The target is a bacterial PD-(D/E)XK endonuclease-like domain-containing protein, or possibly one domain of it: MRYTLSVARKPSLSPSKITLFLACKLKYRWTYFDPRGRAFFRAKSYYSFGTTLHRVLQRFHDPADTDVVSVEQAVQAVHLAWVSAGYTGPEQEQAKRELGEQAIRDYVEAHLAAPSEAVTVALERFLQTDMGSFRLLGRVDRIDEWPDGSIEIIDYKSGRSNVEQAEVRGDLAMNCYHLLVRETFPERPILATIVAVRTGNRATVGFAPDDADRFGQDLRVLGEEILGTDWEEVVPVRIPACETCDFVPLCARHPEFDISGLTLSRRMSNRDG

The starting design is a 70-residue minibinder: MTLDEFMMEVLNEVLKETTDYETVMSALMQYAYENPEKFEEYGNLSIDQEDLSRILDYWADMYFDIMDAQ

A model of the two together, with the target as the first chain:
Amino acid sequence: MRYTLSVARKPSLSPSKITLFLACKLKYRWTYFDPRGRAFFRAKSYYSFGTTLHRVLQRFHDPADTDVVSVEQAVQAVHLAWVSAGYTGPEQEQAKRELGEQAIRDYVEAHLAAPSEAVTVALERFLQTDMGSFRLLGRVDRIDEWPDGSIEIIDYKSGRSNVEQAEVRGDLAMNCYHLLVRETFPERPILATIVAVRTGNRATVGFAPDDADRFGQDLRVLGEEILGTDWEEVVPVRIPACETCDFVPLCARHPEFDISGLTLSRRMSNRDG
Amino acid sequence: MTLDEFMMEVLNEVLKETTDYETVMSALMQYAYENPEKFEEYGNLSIDQEDLSRILDYWADMYFDIMDAQ
């Protein structure tokens, strides 16, 4: 039976949804809110690489996985789990495969040479928490528990070569993960680590309870803005990302949208299934 | 079959086994990894990290739509 007494279903938001809204309201609309965007989705050429690396790292850190436990097994897993979609050709694809294999080799060699005292307690963990007007949802790459009781949230980035502590402290996704994880692990010291997998560079910061409280207050306000958006009144704004955006044909229907230098061909109609 | 119809069909099959959010979403993620050709066929999507995140967000919305309607 529908919950019908004028009570709307409670919507959900995630770091990906929030990040996209902040980057472009119309792309958020077409991606998550408005079904008209579904016809314009296209395969992304750039990012199968990250999927492969996340799969391999998930298996390597899984205590129950007996097949991806050595350097050579992890490197082979890159090949076996290789996601081939989106590359421009065999040369680019092969170069990225070699990069991924080397990154995984270096990561696993370093990890095995200096074993952590921490225990991995969650991998690809789906969490949620009530934010009042919405549910906050998140998928956390890895959670480790240290002998001193600290909980370490670990997020892998495959598209960058460097990370600094200030970037970790200000990272939207990591701050969302702090909110989610503290509910599951109440009153535990929280560490947040971003790993730049391509180079092994990493940065770690400690989060305090006040950090989550302040971020949560700001996030509730932002969530109300997202949920209260009158999409028929939002006018598309030209930004550099429009040069590669799949949804330009939808935005171009607005007379105010600046189409200068954009190709208005039906990119979706050029996709054959 | 549209992408929406395909994704709802998969979700309903998983819901026959469990309704626990974390377990459902983990099963859906595993299904996506094992069946990437389905997403290319129905949605013109690859299973990269960005597309996977969007797919999982959409499945989570579907999940809660179903659960809240109960």
């Amino acid at each position: 039976m529908r919950y019908t007494l004028s009570v709307a279903r409670k919507p959900s938001l995630s770091p990906s949804k929030i990040t996209l809204f902040l980057a472009c309201k119309l792309k958020y609309r077409w991606t998550y809110f408005d079904p008209r965007g579904r016809a314009f989705f296209r395969a992304k050429s750039y990012y199968s690489f990250g999927t492969t690396l996340h799969r391999v790292l998930q298996r390597f850190h899984d205590p129950a996985d007996t097949d991806v436990v050595s350097v050579e097994q992890a490197v082979q897993a890159v090949h076996l789990a290789w996601v081939s979609a989106g590359y421009t050709g065999p040369e680019q694809e092969q170069a990225k495969r070699e990069l991924g294999e080397q990154a995984i080799r270096d990561y696993v060699e370093a990890h095995l040479a200096a074993p952590s005292e921490a225990v991995t307690v969650a991998l690809e963990r789906f969490l949620q928490t009530d934010m009042g007007s919405f549910r906050l949802l998140g998928r956390v790459d890895r959670i480790d528990e240290w002998p001193d009781g600290s909980i370490e949230i670990i997020d892998y980035k495959s598209g960058r070569s460097n990370v600094e502590q200030a970037e970790v402290r200000g990272d939207l996704a990591m701050n969302c993960y702090h909110l989610l994880v503290r509910e599951t692990f109440p009153e535990r010291p929280i560490l947040a680590t971003i790993v730049a997998v391509r180079t092994g560079n990493r940065a770690t910061v400690g989060f305090a309870p006040d950090d989550a409280d302040r971020f949560g207050q700001d996030l509730r306000v932002l969530g109300e803005e997202i949920l209260g958006t009158d999409w028929e009144e939002v006018v598309p704004v030209r930004i550099p990302a429009c040069e590669t955006c799949d949804f330009v044909p939808l935005c171009a229907r607005h007379p105010e949208f600046d189409i200068s230098g954009l190709t208005l061909s039906r990119r979706m109609s050029n996709r054959d299934g | 079959m549209t992408l929406d119809e395909f994704m709802m069909e998969v979700l309903n099959e998983v819901l026959k086994e469990t309704t626990d959010y974390e377990t459902v979403m983990s099963a859906l993620m595993q299904y996506a990894y094992e069946n990437p050709e389905k997403f290319e066929e129905y949605g013109n999507l690859s299973i990269d990290q960005e597309d996977l995140s969007r797919i999982l967000d959409y499945w989570a919305d579907m999940y809660f739509d179903i659960m809240d309607a109960q």

The site on the target includes a strand surface bearing Phe126, Leu137 and Arg139, a helical stretch from Tyr46 to Arg55, and a region around Lys17, Tyr32 and Phe41. The binder faces it mainly with helix 2, helix 4 and the loop leading into helix 4. All structures here are modeled, and every effect on binding is a computed estimate that no experiment has tested. Each candidate is made by substitution in the running best, initially the starting design.

The first candidate combines Glu40Val in helix 3 with Glu50Met in helix 4. Glu40 only grazes the target's Ala85, while Glu50 hydrogen-bonds to the target's Tyr46. Predicted binding is far worse than that of the running best, and the model finds no reliable pose. Methionine is a poor hydrogen-bond partner and valine a poor helix former, so either could be responsible.

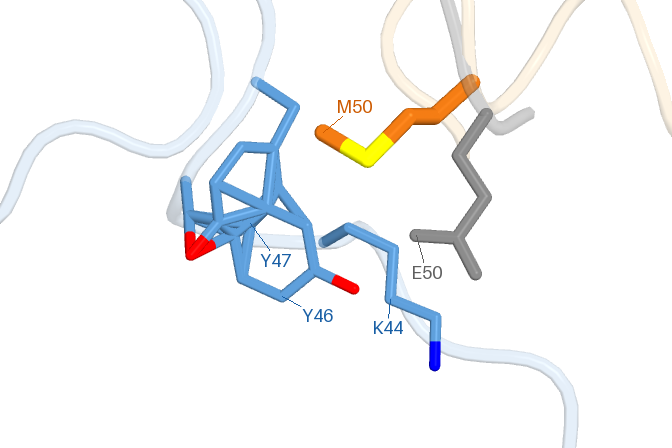
Glu50Met, laid onto the earlier pose, near the target's Lys44, Tyr46 and Tyr47, with the old side chain gray, the new one orange and target residues blue. These views use one predicted model apiece and draw its polar contacts as dashes; only those that persist from model to model count as bonds in the text.

Met25Pro replaces a helix 2 residue that rests against the target's Phe126. This variant is dropped, as it is predicted to bind far worse. It has no dependable placement on the target. Proline lacks a backbone amide hydrogen and probably distorts the helix, besides giving up methionine's reach.

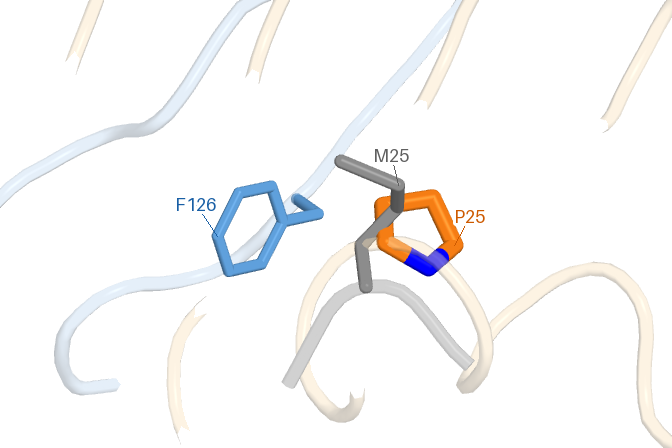
Met25Pro, laid onto the earlier pose, beside the target's Phe126.

Asn44Tyr and Ser46Glu both alter the binder's loop. Asn44 forms a backbone-to-backbone hydrogen bond with the target's Ala43, and Ser46 brushes the target's Ala43, Lys44 and Ala85. Against the running best, the pair likely loses on binding by a wide margin. Neither new residue holds a steady contact, the binder shifts, and its Glu22, Leu45 and Phe64 lose packing on the target's Arg125, Phe41 and Gln128, respectively. The loop may not accommodate the added bulk.

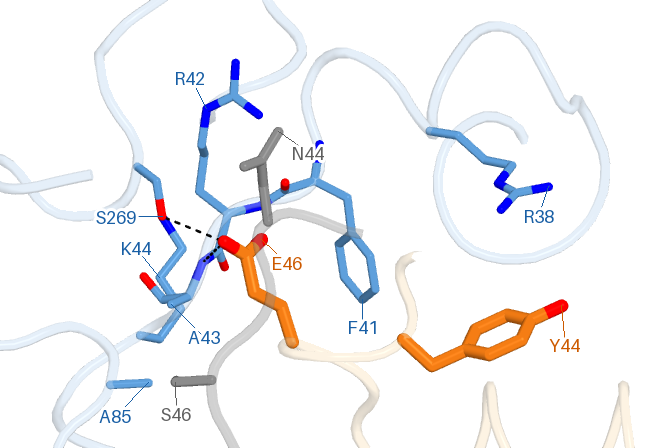
Asn44Tyr and Ser46Glu near the target's Arg38, Phe41, Arg42, Ala43, Lys44 and Ala85.

The next candidate pairs Asp48Leu with Phe64Asp. Asp48, in the loop, lightly touches the target's Lys44, Tyr47, Ser48 and Thr51, while Phe64, in helix 4, lies against the target's Gln128, Arg135 and Leu137. With both substitutions, the binder is expected to bind much worse, and no credible pose emerges. A small charged group is unlikely to replace a ring against leucine, although Asp48Leu may also contribute.

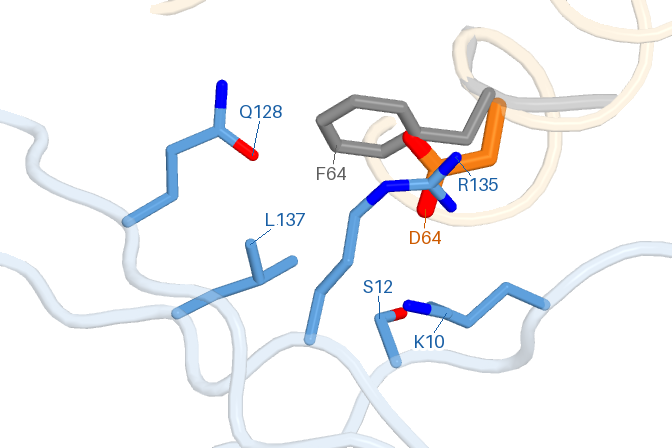
Phe64Asp, laid onto the earlier pose, with the target's Lys10, Ser12, Gln128, Arg135 and Leu137.

Tyr33Phe removes the hydroxyl from a helix 2 ring that packs against the target's Thr51 and Arg55. Modeled binding is better than that of the running best, and the substitution is carried forward. Phenylalanine keeps the same partners. The hydroxyl had no evident hydrogen bond to the target, so removing it may spare the cost of stripping water from a polar group.

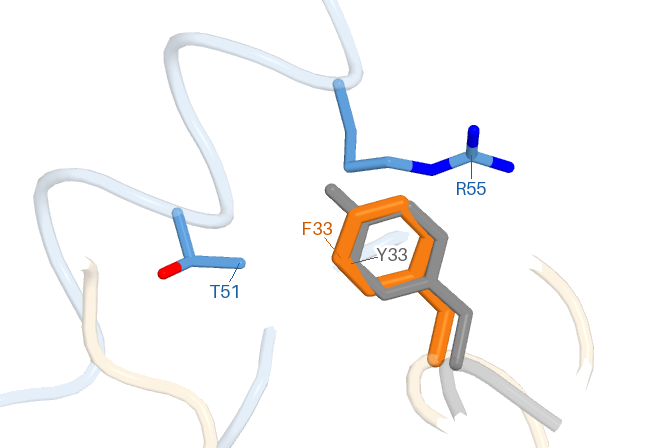
Tyr33Phe with the target's Thr51 and Arg55.

Gln30Glu and Ser53Glu add negative charge to helices 2 and 4. Gln30 has no persistent target contact, and in the running best Ser53 just reaches the target's Ser16 and Arg139. The variant is set aside, with far weaker predicted binding and no trustworthy pose. A nearby arginine does not guarantee a useful salt bridge, and glutamate may be too large for the serine's place, though the two effects cannot be separated.

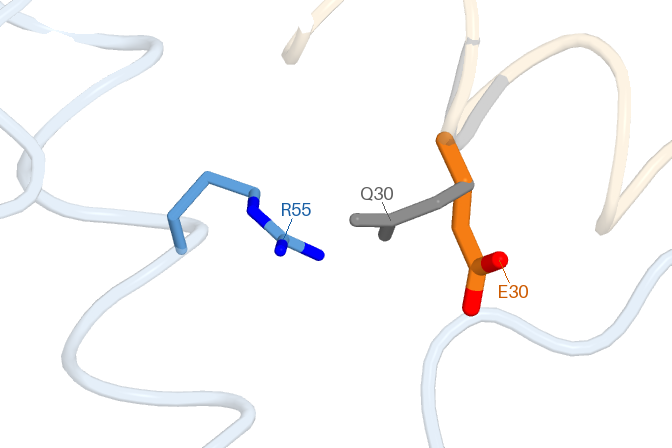
Gln30Glu, laid onto the earlier pose, near the target's Arg55.

Met29Tyr changes a helix 2 residue that lies across the target's Glu124, Phe126 and Arg139. It likely loses heavily to the running best on binding. Tyrosine retains Phe126 and Arg139 but not Glu124, and the pose moves. Binder Arg54 gains packing on target Tyr32, but binder Leu56 leaves Phe126, and binder Asn44 and Gln49 lose hydrogen bonds to target Phe41 and Thr51. The rigid ring seems to displace the binder where flexible methionine fits.

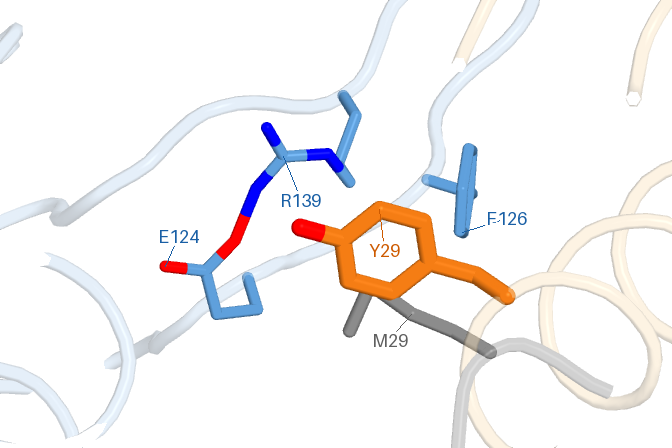
Met29Tyr with the target's Glu124, Phe126 and Arg139.

Met7Gln in helix 1 comes with Asp48Asn in the loop. Met7 makes no lasting target contact, whereas Asp48 now packs against the target's Tyr46. If both are made, the model expects much poorer binding, and it cannot place the binder with confidence. Met7 may support the binder's own fold, or the charge of Asp48 may stabilize the start of helix 4.

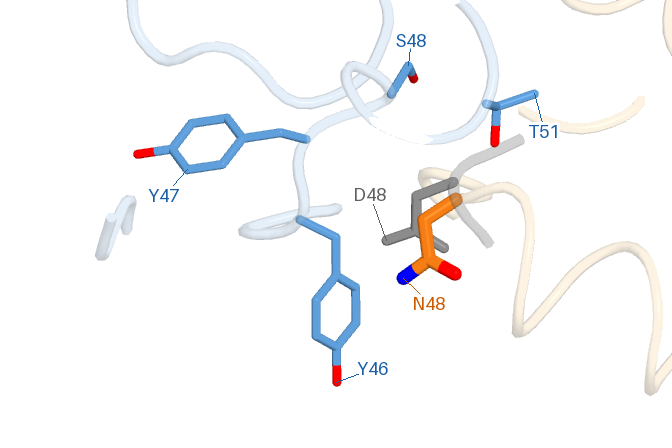
Asp48Asn, laid onto the earlier pose, with the target's Tyr46, Tyr47, Ser48 and Thr51.

Phe33Leu is combined with Arg54Ile in helix 4. Phe33 sits against the target's Thr51 and Arg55, and Arg54 against the target's Thr31 and Phe41. Computed binding falls far below that of the running best, and the pose is undetermined. Both replacements are shorter and branched, so either may fail to cover the surface that a flat ring or long chain reached.

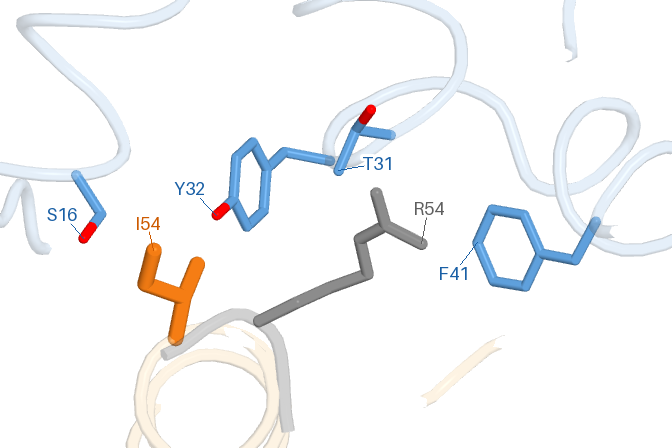
Arg54Ile, laid onto the earlier pose, with the target's Ser16, Thr31, Tyr32 and Phe41.

Met25Leu returns to the helix 2 position that meets the target's Phe126. The variant is rejected because its predicted binding is far worse. Leucine still touches Phe126, but the binder shifts: its Met29 leaves target Glu124, its Gln49 leaves target His54, and its Asn44 loses the hydrogen bond to target Phe41. Together with the proline result, this suggests that the position needs methionine's long, unbranched shape as well as its hydrophobicity.

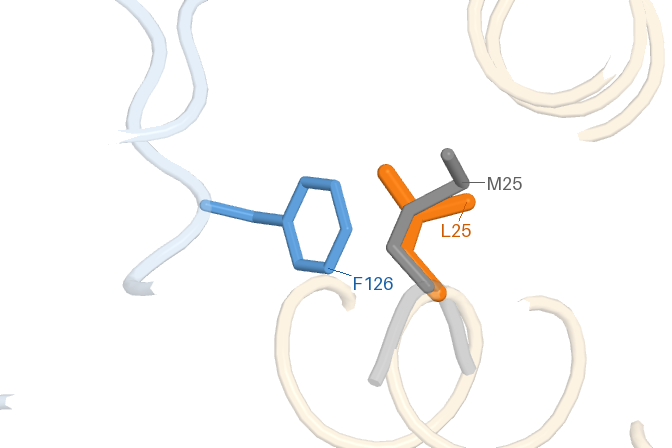
Met25Leu beside the target's Phe126.

Asp57Ala and Asp68Gln remove acids from helix 4. Asp57 hydrogen-bonds to the target's Ser14 and Tyr32 and packs against Lys17 and Tyr32, while Asp68 forms a salt bridge with the target's Arg135. Against the running best, this pair likely loses badly on binding. No reliable complex is obtained. Alanine cannot make those hydrogen bonds and glutamine cannot form a salt bridge, so both losses are plausible causes.

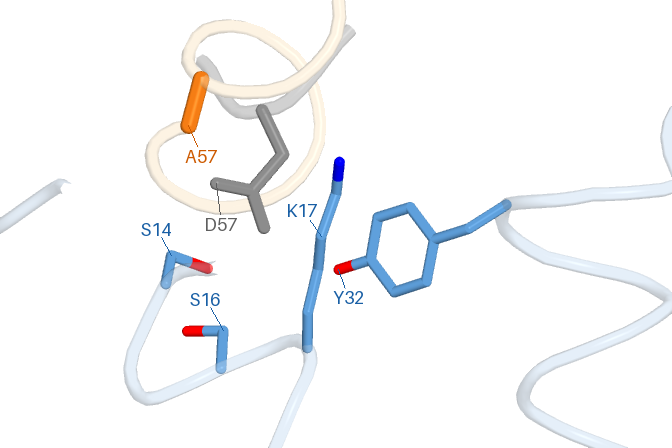
Asp57Ala, laid onto the earlier pose, with the target's Ser14, Ser16, Lys17 and Tyr32.

Asp4Gln and Glu40Ala remove acids from helices 1 and 3. Asp4 packs and forms a salt bridge with the target's Arg38, while Glu40 has no steady partner on the target. With both made, the binder is predicted to bind better, and they join Phe33 in the running best. Neither new residue holds a target contact. Instead, binder Leu3 packs against Arg38, binder Asn44 hydrogen-bonds to that arginine's backbone, and binder Ile47 meets target Val83. Binder Gln49 and Tyr58 give up packing on target His54 and Phe41. The benefit appears indirect, perhaps a subtle reseating or alanine's preference for helices, and cannot be assigned to either substitution.

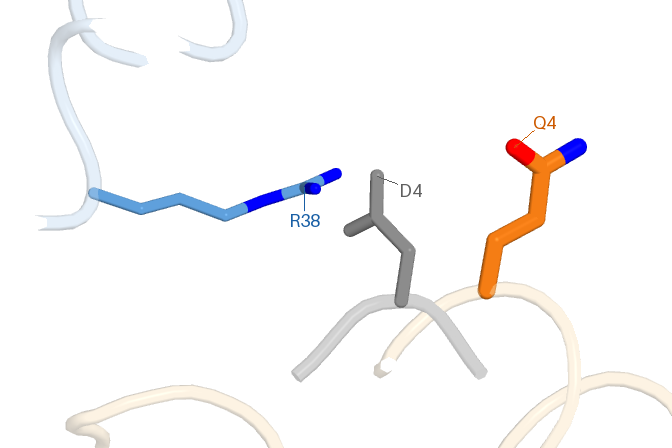
Asp4Gln near the target's Arg38.

Phe33Met exchanges the ring against the target's Thr51 and Arg55 for a flexible chain. Predicted binding is much worse than that of the running best. Methionine keeps both partners, binder Gln49 gains a hydrogen bond to Thr51, and binder Tyr58 regains target Phe41. However, the newly acquired contacts with target Arg38 and Val83 vanish. An aromatic ring probably seats the binder more firmly, which is also consistent with the Phe33Leu candidate.

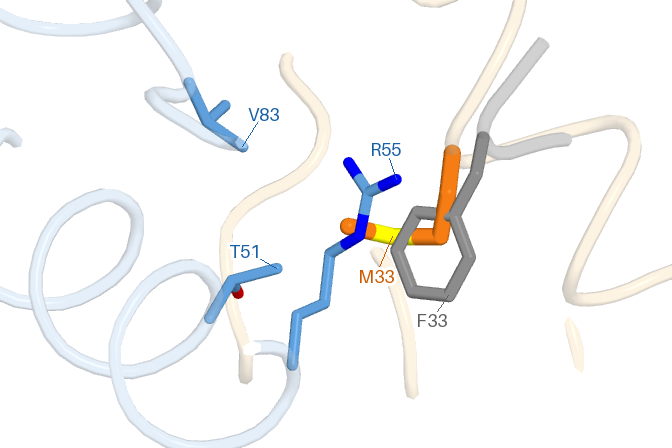
Phe33Met with the target's Thr51, Arg55 and Val83.

Glu22Asp shortens a helix 2 residue that forms a salt bridge with the target's Arg125 and packs against Phe126. This variant is dropped, with a large predicted loss of binding. Aspartate makes no steady contact, the pose changes, and binder Leu3 and Asn44 lose their hold on target Arg38, with Asn44 also releasing Phe41. The charge is unchanged, so the missing reach is the likely cause.

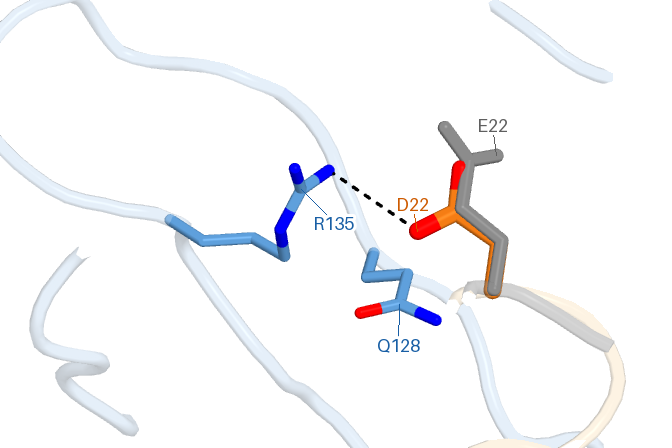
Glu22Asp, with the old binder laid onto the new pose, and the target's Gln128 and Arg135.

Leu45Asn in the loop accompanies Gln49His in helix 4. Leu45 rests on the target's Phe41. Gln49 packs against the target's Tyr47, Gly50 and Thr51, hydrogen-bonding to Tyr47 and Thr51 through its backbone and also to His54. The pair likely falls far behind the running best on binding. Asparagine scarcely reaches Phe41, and histidine keeps the packing without the hydrogen bonds. Binder Leu3 and Asn44 also lose their contacts with target Arg38 and Phe41. Either substitution could loosen this region.

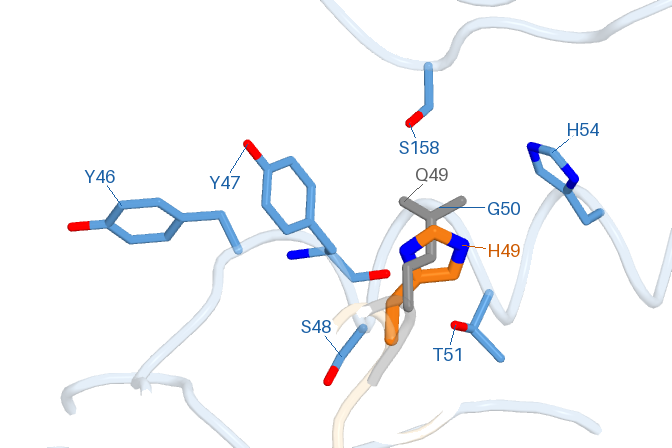
Gln49His with the target's Tyr46, Tyr47, Ser48, Gly50, Thr51 and His54.

Leu45Ser and Asp57Asn alter the binder's contact with target Phe41 and its network with target Ser14, Lys17 and Tyr32. If both are made, binding is expected to be far worse, and no convincing pose remains. Serine offers little nonpolar surface, and asparagine keeps aspartate's shape without its charge. This agrees with the earlier candidates at both positions, although neither position is ever changed alone.

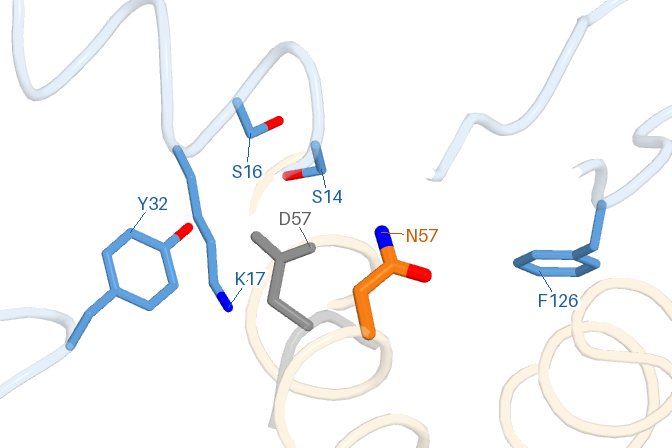
Asp57Asn, laid onto the earlier pose, with the target's Ser14, Ser16, Lys17, Tyr32 and Phe126.

The best design overall carries Asp4Gln, Tyr33Phe and Glu40Ala. Its interface is modeled with confidence, and it is predicted to bind better than the starting design: MTLQEFMMEVLNEVLKETTDYETVMSALMQYAFENPEKFAEYGNLSIDQEDLSRILDYWADMYFDIMDAQ

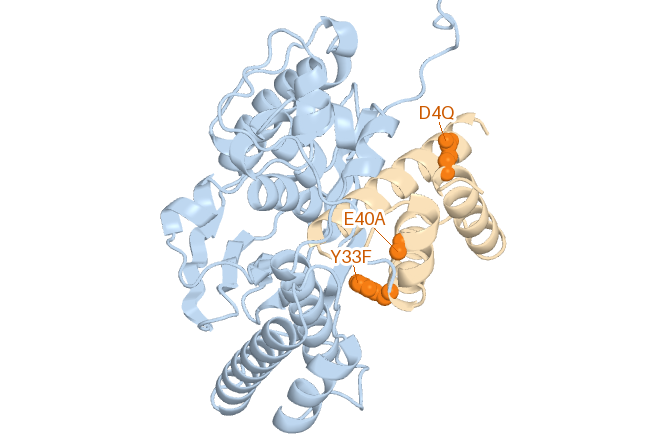
The final complex, with the target pale blue, the binder pale orange and side chains that differ from the start shown as orange spheres.

Single substitutions give the clearest guidance on what this target wants. The predictions favor binder methionines at 25 and 29 against the target's Phe126, phenylalanine at binder position 33 against the target's Thr51 and Arg55, and glutamate at binder position 22, long enough to reach the target's Arg125.

Paired substitutions and the modeled contacts more tentatively favor keeping the binder's hydrophobic Leu45 and long Arg54 against target Phe41, its hydrogen-bonding Gln49 beside target Thr51 and His54, and its aromatic Phe64 against target Leu137. They also favor acids at binder positions 57 and 68, facing the target's Lys17 and Arg135, while those at 4 and 40 appear dispensable.

The predictions argue against proline within helix 2, branched or bulky replacements for its methionines, and probably extra bulk at binder positions 44, 46 and 53. Above all, they favor an exact fit, since even a substitution that preserves charge or hydrophobicity can unseat contacts across the interface.